The target is a TPM domain-containing protein from Phyllobacteriaceae, possibly a single domain of it: MLTDDLITRIEAAVPALDGRAKEAADLAELVRRKALPQAAVTVFVLPLGLRPRSEGDAAAGAFTQMLDETVGVLLVVRAAGDASGSRALPRIGELVDALIAAIAGWGPDGAIGVFRVARGQLLSAEAGAVMYQLDFSIQRQVRNLA

The starting minibinder has 93 residues: DDDDDIRVIKQKDDGVVLRLDGADEDRTVIVQFYVVDKDGDELVDEKTVTAEPDKDTTVPFPDDYKNELFKITVIDADDGEELIAFWALYRDR

Predicted structure:
């Protein structure tokens, strides 16, 4: 699964995030409990689905269609005792750069494309945590032999 | 050909703000709210929204789903095309 591949890549390529990558369901559960991650830094891998890039192309014996798959990467940095966020913001910047360096231009084994940055945005800076959302998109191909 | 782009401008405590860029006319979209757990995504709310060119439109979170992570999709109401998708947190109390 693409999310598993991305988690593995993040943990291997960004040492500060080793053991710190979680899935969307983990974040949903924390939000329901009004909680924050326990660790100083955590990332959540949040799939956003597939979108067709074309209607597809049928030729003798085959159908081919290109798709984009988008995955969000939410970075959460704890800012306990840091009411202004002054200590957390430089760390966010370093980790965002590290995530971009690890993911942009990389694709999992067997992929026909590589990830590219689609969007980046500071999500919130409140209540002991700073959150930054990065979205990455990768091209995918469907091919069916007829 | 991205003249009619819908963008997420920001997330508020009680909703999200969308903006229609580069359009000549209003655009009607369907905003869908999904909650996520280990068993998959569940559609829990759907709102029809008219976005005016170059103006912000606030779409409220569903009231019954405070303290939820949403996957939100914005669908063109005329052809059913998914225009954008994004994650938002309704963190209130």
């Amino acid at each position: 699964m693409l999310t598993d591949d991305l988690i593995t890549r993040i943990e291997a390529a960004v040492p500060a995030l080793d053991g710190r990558a979680k899935e969307a369901a983990d974040l949903a559960e924390l939000v329901r409990r009004k909680a924050l991650p326990q660790a100083a830094v955590t990332v959540f891998v949040l799939p956003l689905g597939l979108r067709p890039r074309s209607e597809g192309d049928a030729a003798a014996g085959a159908f081919t269609q290109m798709l984009d798959e988008t995955v969000g990467v939410l970075l959460v940095v704890r800012a306990a005792g840091d009411a202004s966020g002054s200590r957390a913001l430089p760390r966010i910047g370093e980790l965002v750069d590290a995530l971009i360096a690890a993911i942009a231009g990389w694709g999992p084994d067997g992929a026909i494309g590589v990830f590219r940055v689609a969007r980046g945005q500071l999500l919130s800076a409140e209540a002991g945590a700073v959150m930054y959302q990065l979205d990455f998109s990768i091209q995918r191909q469907v091919r069916n032999l007829a | 050909d991205d003249d009619d782009d819908i963008r997420v401008i920001k997330q508020k405590d009680d909703g999200v703000v969308l903006r229609l860029d580069g359009a000549d006319e209003d655009r009607t979209v369907i905003v869908q709210f999904y909650v996520v757990d280990k068993d998959g995504d569940e559609l829990v709310d759907e709102k029809t929204v008219t976005a005016e060119p170059d103006k912000d439109t606030t779409v409220p979170f569903p009231d019954d789903y405070k303290n939820e992570l949403f996957k939100i999709t914005v669908i063109d109401a005329d052809d059913g095309e998914e225009l954008i998708a994004f994650w938002a947190l309704y963190r209130d109390r």

The site on the target combines a helical face (Ala24, Leu27, Ala28, Val31, Arg32), the following loop (Lys34 to Leu36) and neighbouring strands. These strands offer nonpolar side chains, including Leu46, Leu48, Leu74, Leu123 and Met131, among polar ones such as Arg51, Arg119, Gln121 and Gln133. All structures and binding outcomes here are predictions from modelled complexes, not measurements. Mutations are always in the binder, and each design is compared with the parent sequence, meaning the best one so far.

The first design is Asp4→Glu/Trp87→Ala/Arg91→Trp. Asp4 has no lasting target contact. Trp87, on the binder's seventh strand, lies against target Ala24, Leu46, Pro47 and Leu48 and hydrogen-bonds to their stretch of strand, while loop residue Arg91 forms a salt bridge with target Glu126. The mutations are predicted to render the binder more potent, and this becomes the parent sequence.

The binder shifts position. Ala87 meets target Leu74 and hydrogen-bonds through its backbone to Gln133, Trp91 covers target Val31, Lys34, Ala35 and Leu36, and Glu4 stays free. Removing the bulky ring at 87 may let the strand settle closer, though no mutation can be credited alone.

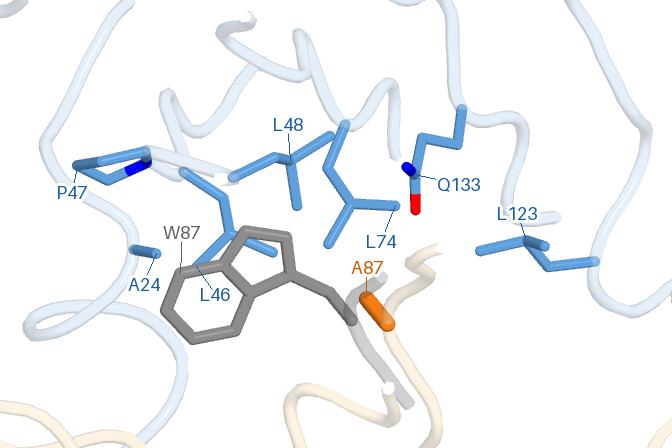
Trp87→Ala, with the old side chain gray, the new one orange and target residues, including Leu46, Leu74 and Gln133, blue. Each close-up shows one of several predicted models, with close polar atoms joined by dashes; the text goes by what most predictions agree on, which may be fewer bonds.

Asp41→Gln changes a residue on the binder's fourth strand that has no stable hold on the target. Under this mutation the interface is expected to become stronger, and it is carried forward. Gln41 hydrogen-bonds to the backbone of target Pro47, and binder Val36 gains contact with target Leu46. Glutamine is longer than aspartate and can donate a hydrogen bond, which probably suits an exposed backbone carbonyl.

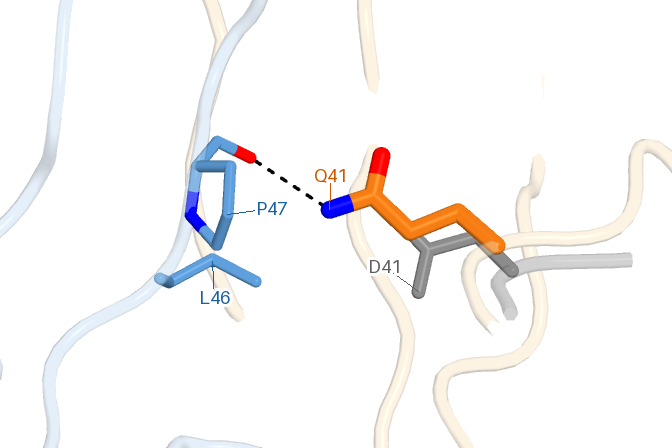
Asp41→Gln beside target Leu46 and Pro47.

In Asn67→Val/Lys71→Ile/Ala85→Asn, the original residues respectively touch target Lys34, lie along Leu46 and Leu48, and make a backbone hydrogen bond to Gln133. Under this variant, the modelled interaction is heavily disfavoured. Val67 adds target Val31, but Ile71 keeps only Leu46 and Asn85 loses the backbone bond. Extra nonpolar contact at 67 apparently cannot offset a looser fit along the target's strands.

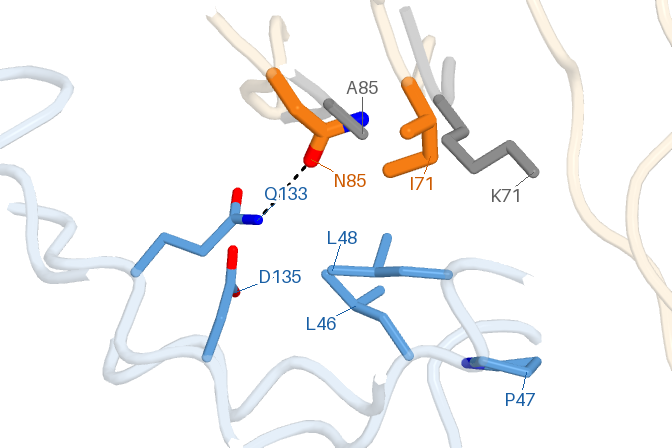
Ala85→Asn and Lys71→Ile near target Leu46, Leu48, Gln133 and Asp135.

Asn67→His/Lys71→Val/Leu89→Asn revisits the binder residues facing target Lys34 and Leu46/Leu48, and also changes Leu89, which rests on target Val31 and Met131. Following these mutations, the binder is predicted to bind far more weakly. No reliable bound arrangement emerges, so the new contacts are unknown. Placing a polar amide on a hydrophobic patch is one plausible cause.

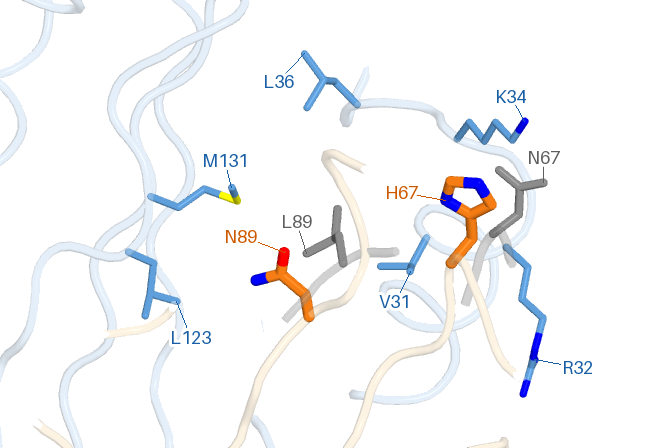
Asn67→His and Leu89→Asn with target Val31, Lys34 and Met131.

Arg7→Gln alters a residue on the binder's first strand with no persistent target contact. Here the prediction is looser binding. Gln7 makes no contact either, and although binder Lys71 loses target Leu46, other small contacts appear. The contacts do not explain this result.

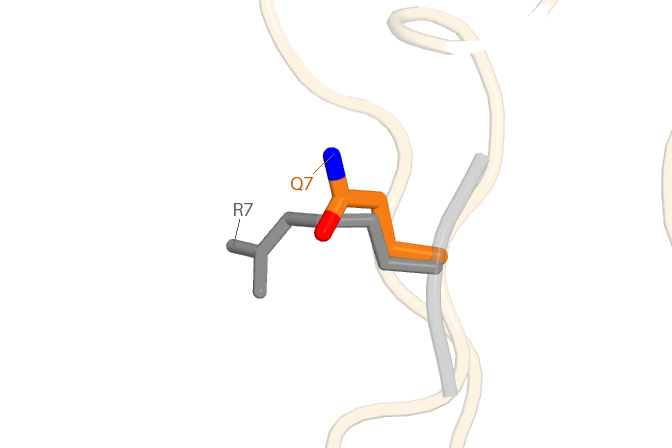
Arg7→Gln, with the old binder laid onto the new pose and no target residue near enough to draw.

Gln41→Arg replaces the side chain that hydrogen-bonds to the backbone of target Pro47. It renders the binder much less potent in the model. Arg41 keeps that bond, but binder Ala85 loses its backbone bond to target Gln133, and contacts with target Leu46 and Ala35 thin out. The longer, charged side chain may reach its partner only by unsettling the rest of the interface.

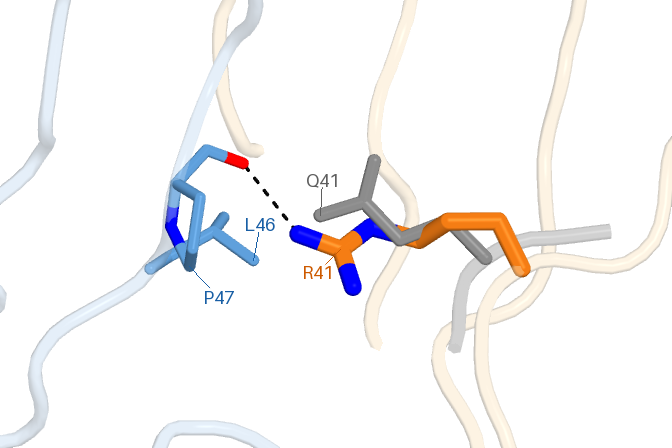
Gln41→Arg next to target Leu46 and Pro47.

Gln41→Gly/Phe86→Trp/Asp92→Asn involves the same Pro47 bond, a phenylalanine that grazes target Gln121, Leu123 and Gln133, and a loop aspartate paired with target Lys34. The computed interface becomes much weaker. Trp86 lies against target Arg119 and Gln121, but Gly41 has no side chain to offer and Asn92 cannot form a salt bridge. The lost polar links probably outweigh anything the larger ring adds.

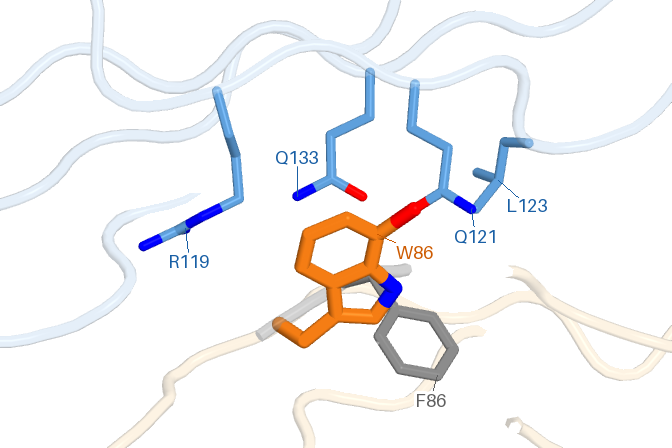
Phe86→Trp among target Arg119, Gln121, Leu123 and Gln133.

Ala85→Ser adds a hydroxyl to a residue whose backbone bonds to target Gln133. The predicted interaction is essentially unaffected, and the parent sequence stays. Ser85 preserves the bond and touches target Leu48, while binder Trp91 loses target Val31. Serine seems small enough to leave the backbone in place.

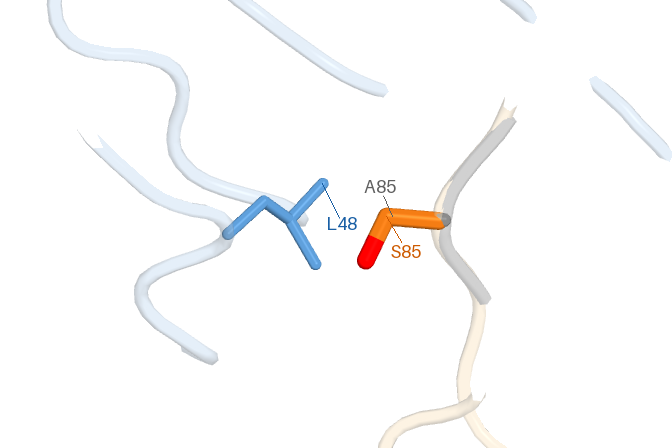
Ala85→Ser beside target Leu48.

In Asp5→Gln/Asp37→Gln/Trp91→Thr, Asp5 only skims target Arg119 and Asp37 skims Ala25 and Arg32, whereas Trp91 spreads over target Val31 and the Lys34 to Leu36 loop. Following these mutations, the binder is expected to bind about as strongly as before, so they are not kept. Thr91 retains just a faint contact with Val31, the glutamines add little, and the backbone of binder Leu83 gains a bond to target Arg119. Broad as its footprint is, Trp91 appears dispensable in this combination.

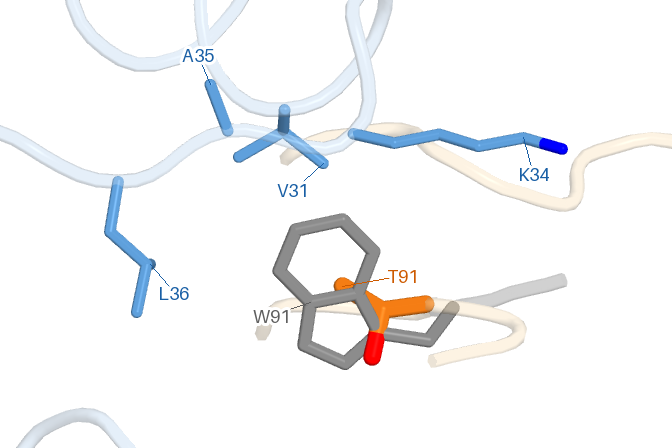
Trp91→Thr with target Val31, Lys34, Ala35 and Leu36.

Leu69→Val shortens a residue on the binder's sixth strand that sits against Ala24, Leu27 and Ala28 of the target helix. This design is predicted to bind more loosely. Val69 keeps Leu27 and Ala28 but trades Ala24 for Val31. Small alanines leave a hollow on a helix surface, and leucine's longer reach probably fills it better.

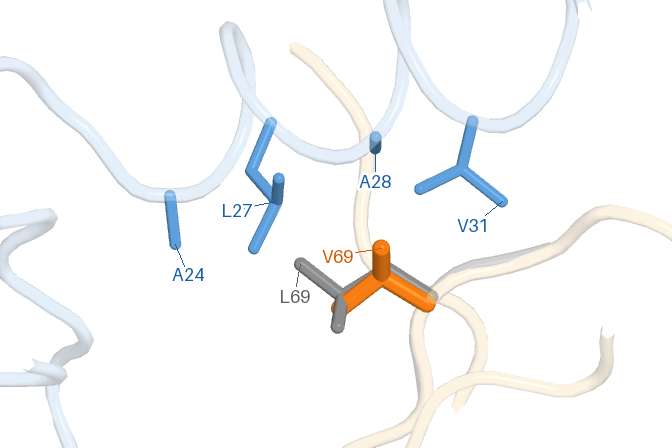
Leu69→Val against target Ala24, Leu27, Ala28 and Val31.

Ala85→Asp/Ala87→Ile/Leu89→Ile changes the seventh strand, where both alanines make backbone bonds to target Gln133, Ala87 touches Leu74, and Leu89 covers Val31 and Met131. The combination renders the binder less potent, according to the model. Those contacts all survive, with Asp85 adding target Leu48 and Ile87 adding Leu46, but binder Val36 loses its backbone bond to target Arg32. A charge beside leucine, or extra bulk at 87, could be responsible.

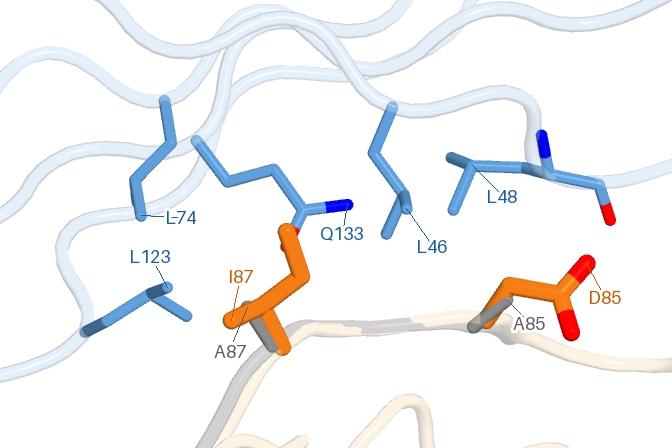
Ala87→Ile and Ala85→Asp near target Leu46, Leu48, Leu74 and Gln133.

Val8→Pro/Lys71→Met/Ala87→Ile replaces a first-strand valine marginally touching target Gln121, the lysine along Leu46 and Leu48, and the alanine at Leu74 and Gln133. Under these mutations, the interface is expected to become far weaker. Met71 holds only Leu48, Ile87 exchanges Leu74 for Leu46, and binder Val36 and Leu69 both leave target Ala24. Isoleucine may wedge the surfaces apart, and proline, lacking a backbone NH, may distort the binder's own sheet.

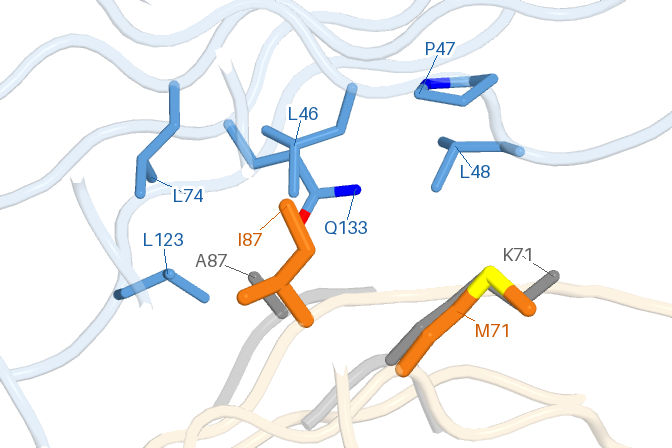
Ala87→Ile and Lys71→Met near target Leu46, Leu48, Leu74 and Gln133.

Asn67→Gln/Ala87→Met/Leu89→Asn alters the residues facing target Lys34, Leu74/Gln133 and Val31/Met131, respectively. Under this variant, interaction is predicted to be strongly disfavoured. The model finds no convincing placement for the binder. Both designs with Asn89 behave this way, suggesting that the position needs a hydrophobic side chain, although both also change position 67, and Met87 may add crowding here.

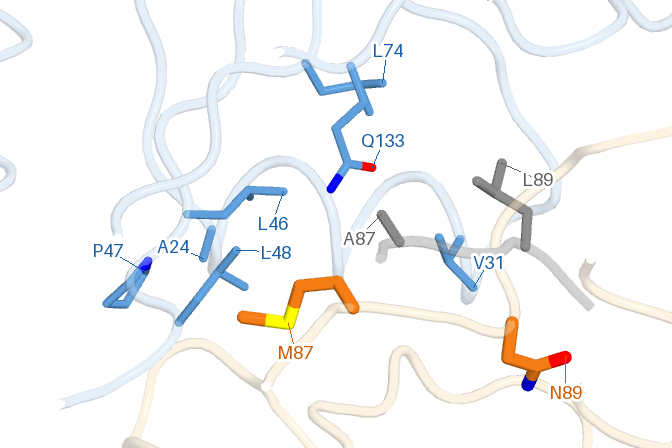
Ala87→Met and Leu89→Asn with target Val31, Leu46, Leu74 and Gln133.

In Val35→Thr/Val36→Leu/Glu68→Gln, binder Val35 brushes target Arg32 and Glu68 forms a salt bridge with it. Binder Val36, on the third strand, bonds to the same arginine through its backbone and touches target Ala24, Ala28 and Leu46. Following these mutations, modelled binding is weaker. The new leucine keeps the valine's contacts and Thr35 has none, while Gln68 merely rests against Arg32. The missing charge pair is the likeliest explanation, though it is not tested alone.

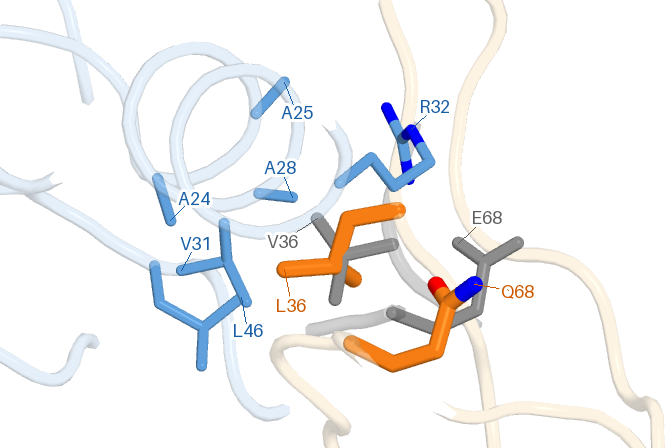
Val36→Leu and Glu68→Gln with target Ala24, Ala28, Arg32 and Leu46.

Asn67→Asp/Glu82→Val/Ile84→Asn changes the asparagine against target Lys34, a loop glutamate salt-bridged to target Arg51, and an isoleucine in slight contact with target Arg119. The prediction is tighter binding, and this becomes the parent sequence. Asp67 adds a salt bridge to Lys34 with little change in shape, and Asn84 hydrogen-bonds to target Gln121. These gains seem to outweigh the bridge that Val82 gives up.

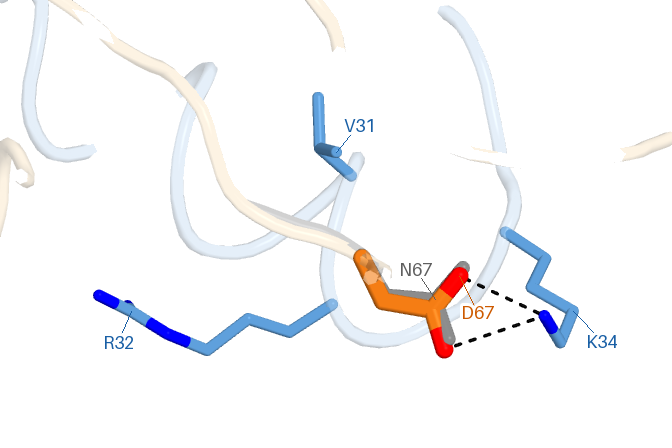
Asn67→Asp near target Val31, Arg32 and Lys34.

Asn84→Met swaps the amide bonded to target Gln121 for a flexible, nonpolar chain. It is predicted to render the binder less potent. Met84 only grazes target Arg119 and Gln121, and binder Asp13 now sits near the like-charged target Glu126. This single mutation supports the idea that the polar patch prefers a hydrogen-bonding partner at 84.

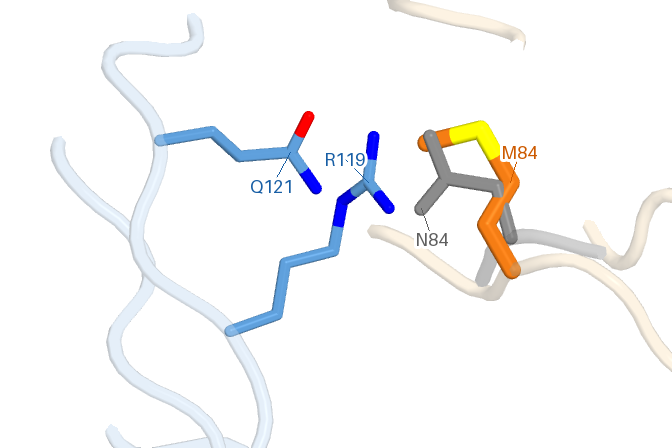
Asn84→Met beside target Arg119 and Gln121.

In Arg7→Gln/Gln11→Ser/Leu89→Ile, the first-strand residues Arg7 and Gln11 lightly touch target Arg119 and Leu123, respectively, while Leu89 covers Val31 and Met131. The computed interface becomes neither stronger nor weaker, so the parent sequence is retained. Gln7 and Ser11 remain peripheral, and Ile89 keeps both hydrophobic partners, suggesting that either isomer fits. The earlier cost of Arg7→Gln is not apparent in this setting.

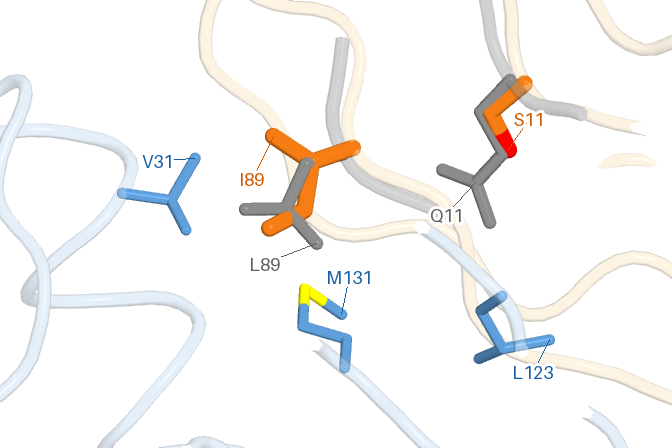
Leu89→Ile and Gln11→Ser with target Val31, Leu123 and Met131.

Val36→Met/Lys71→Trp/Asn84→His replaces the valine at target Ala24, Leu46 and Arg32, the lysine that lies on Leu46 and Leu48 and now also bonds to the Leu48 backbone, and the asparagine paired with Gln121. Under this variant, the predicted interaction is severely disfavoured. No dependable complex is obtained. Enlarging Val36 and Lys71 together may overfill the space around target Leu46, but the cause cannot be isolated.

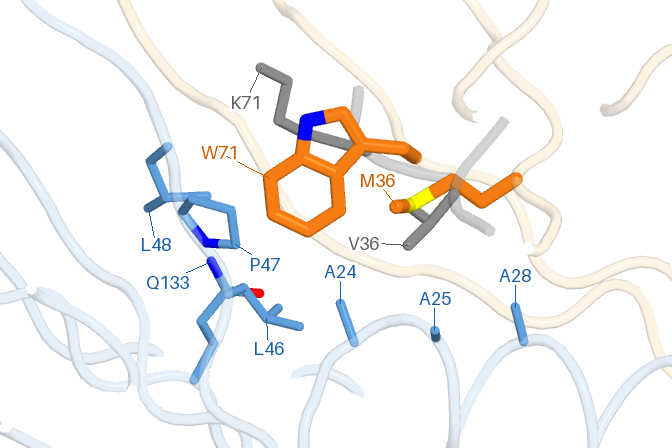
Val36→Met and Lys71→Trp near target Ala24, Ala28, Leu46 and Leu48.

The best design overall carries Asp4→Glu/Asp41→Gln/Asn67→Asp/Glu82→Val/Ile84→Asn/Trp87→Ala/Arg91→Trp. It has a confidently modelled interface and is predicted to bind far better than the starting minibinder.

Its sequence is: DDDEDIRVIKQKDDGVVLRLDGADEDRTVIVQFYVVDKDGQELVDEKTVTAEPDKDTTVPFPDDYKDELFKITVIDADDGEVLNAFAALYWDR

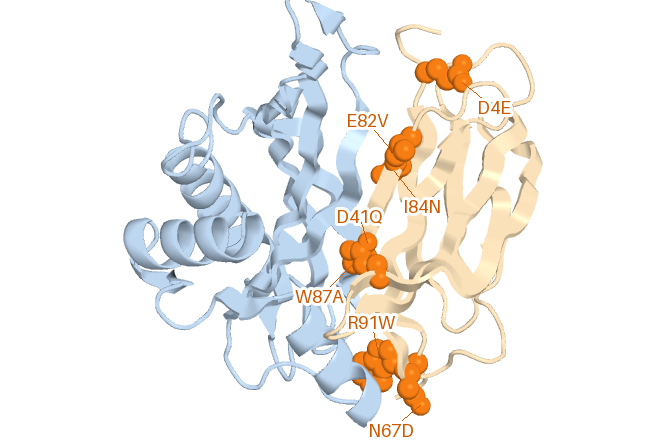
The whole final complex, with the target pale blue, the binder pale orange and side chains that differ from the start as orange spheres.

For this target, the predictions favour a binder strand that lies close enough for its backbone to bond to target Gln133, with small side chains along it: alanine or serine at binder position 85 and alanine at 87. Hydrophobic residues of matching size carry the neighbouring surface. Binder Leu69 fits the target helix, leucine or isoleucine at 89 covers target Val31 and Met131, and binder Val36 and the long chain of Lys71 meet target Leu46. Every design replacing Lys71 fares far worse, though always with other mutations present. Trp91 appears more negotiable.

Around this core, the predictions favour neutral amides, with binder Gln41 at the backbone of target Pro47 and Asn84 at target Gln121. They also favour acidic residues at binder positions 67, 68 and probably 92, facing target Lys34 and Arg32. They argue against arginine at 41, a shorter side chain at 69 and methionine at 84, and, on evidence from combined mutations only, against bulk at 87 or a polar residue at 89.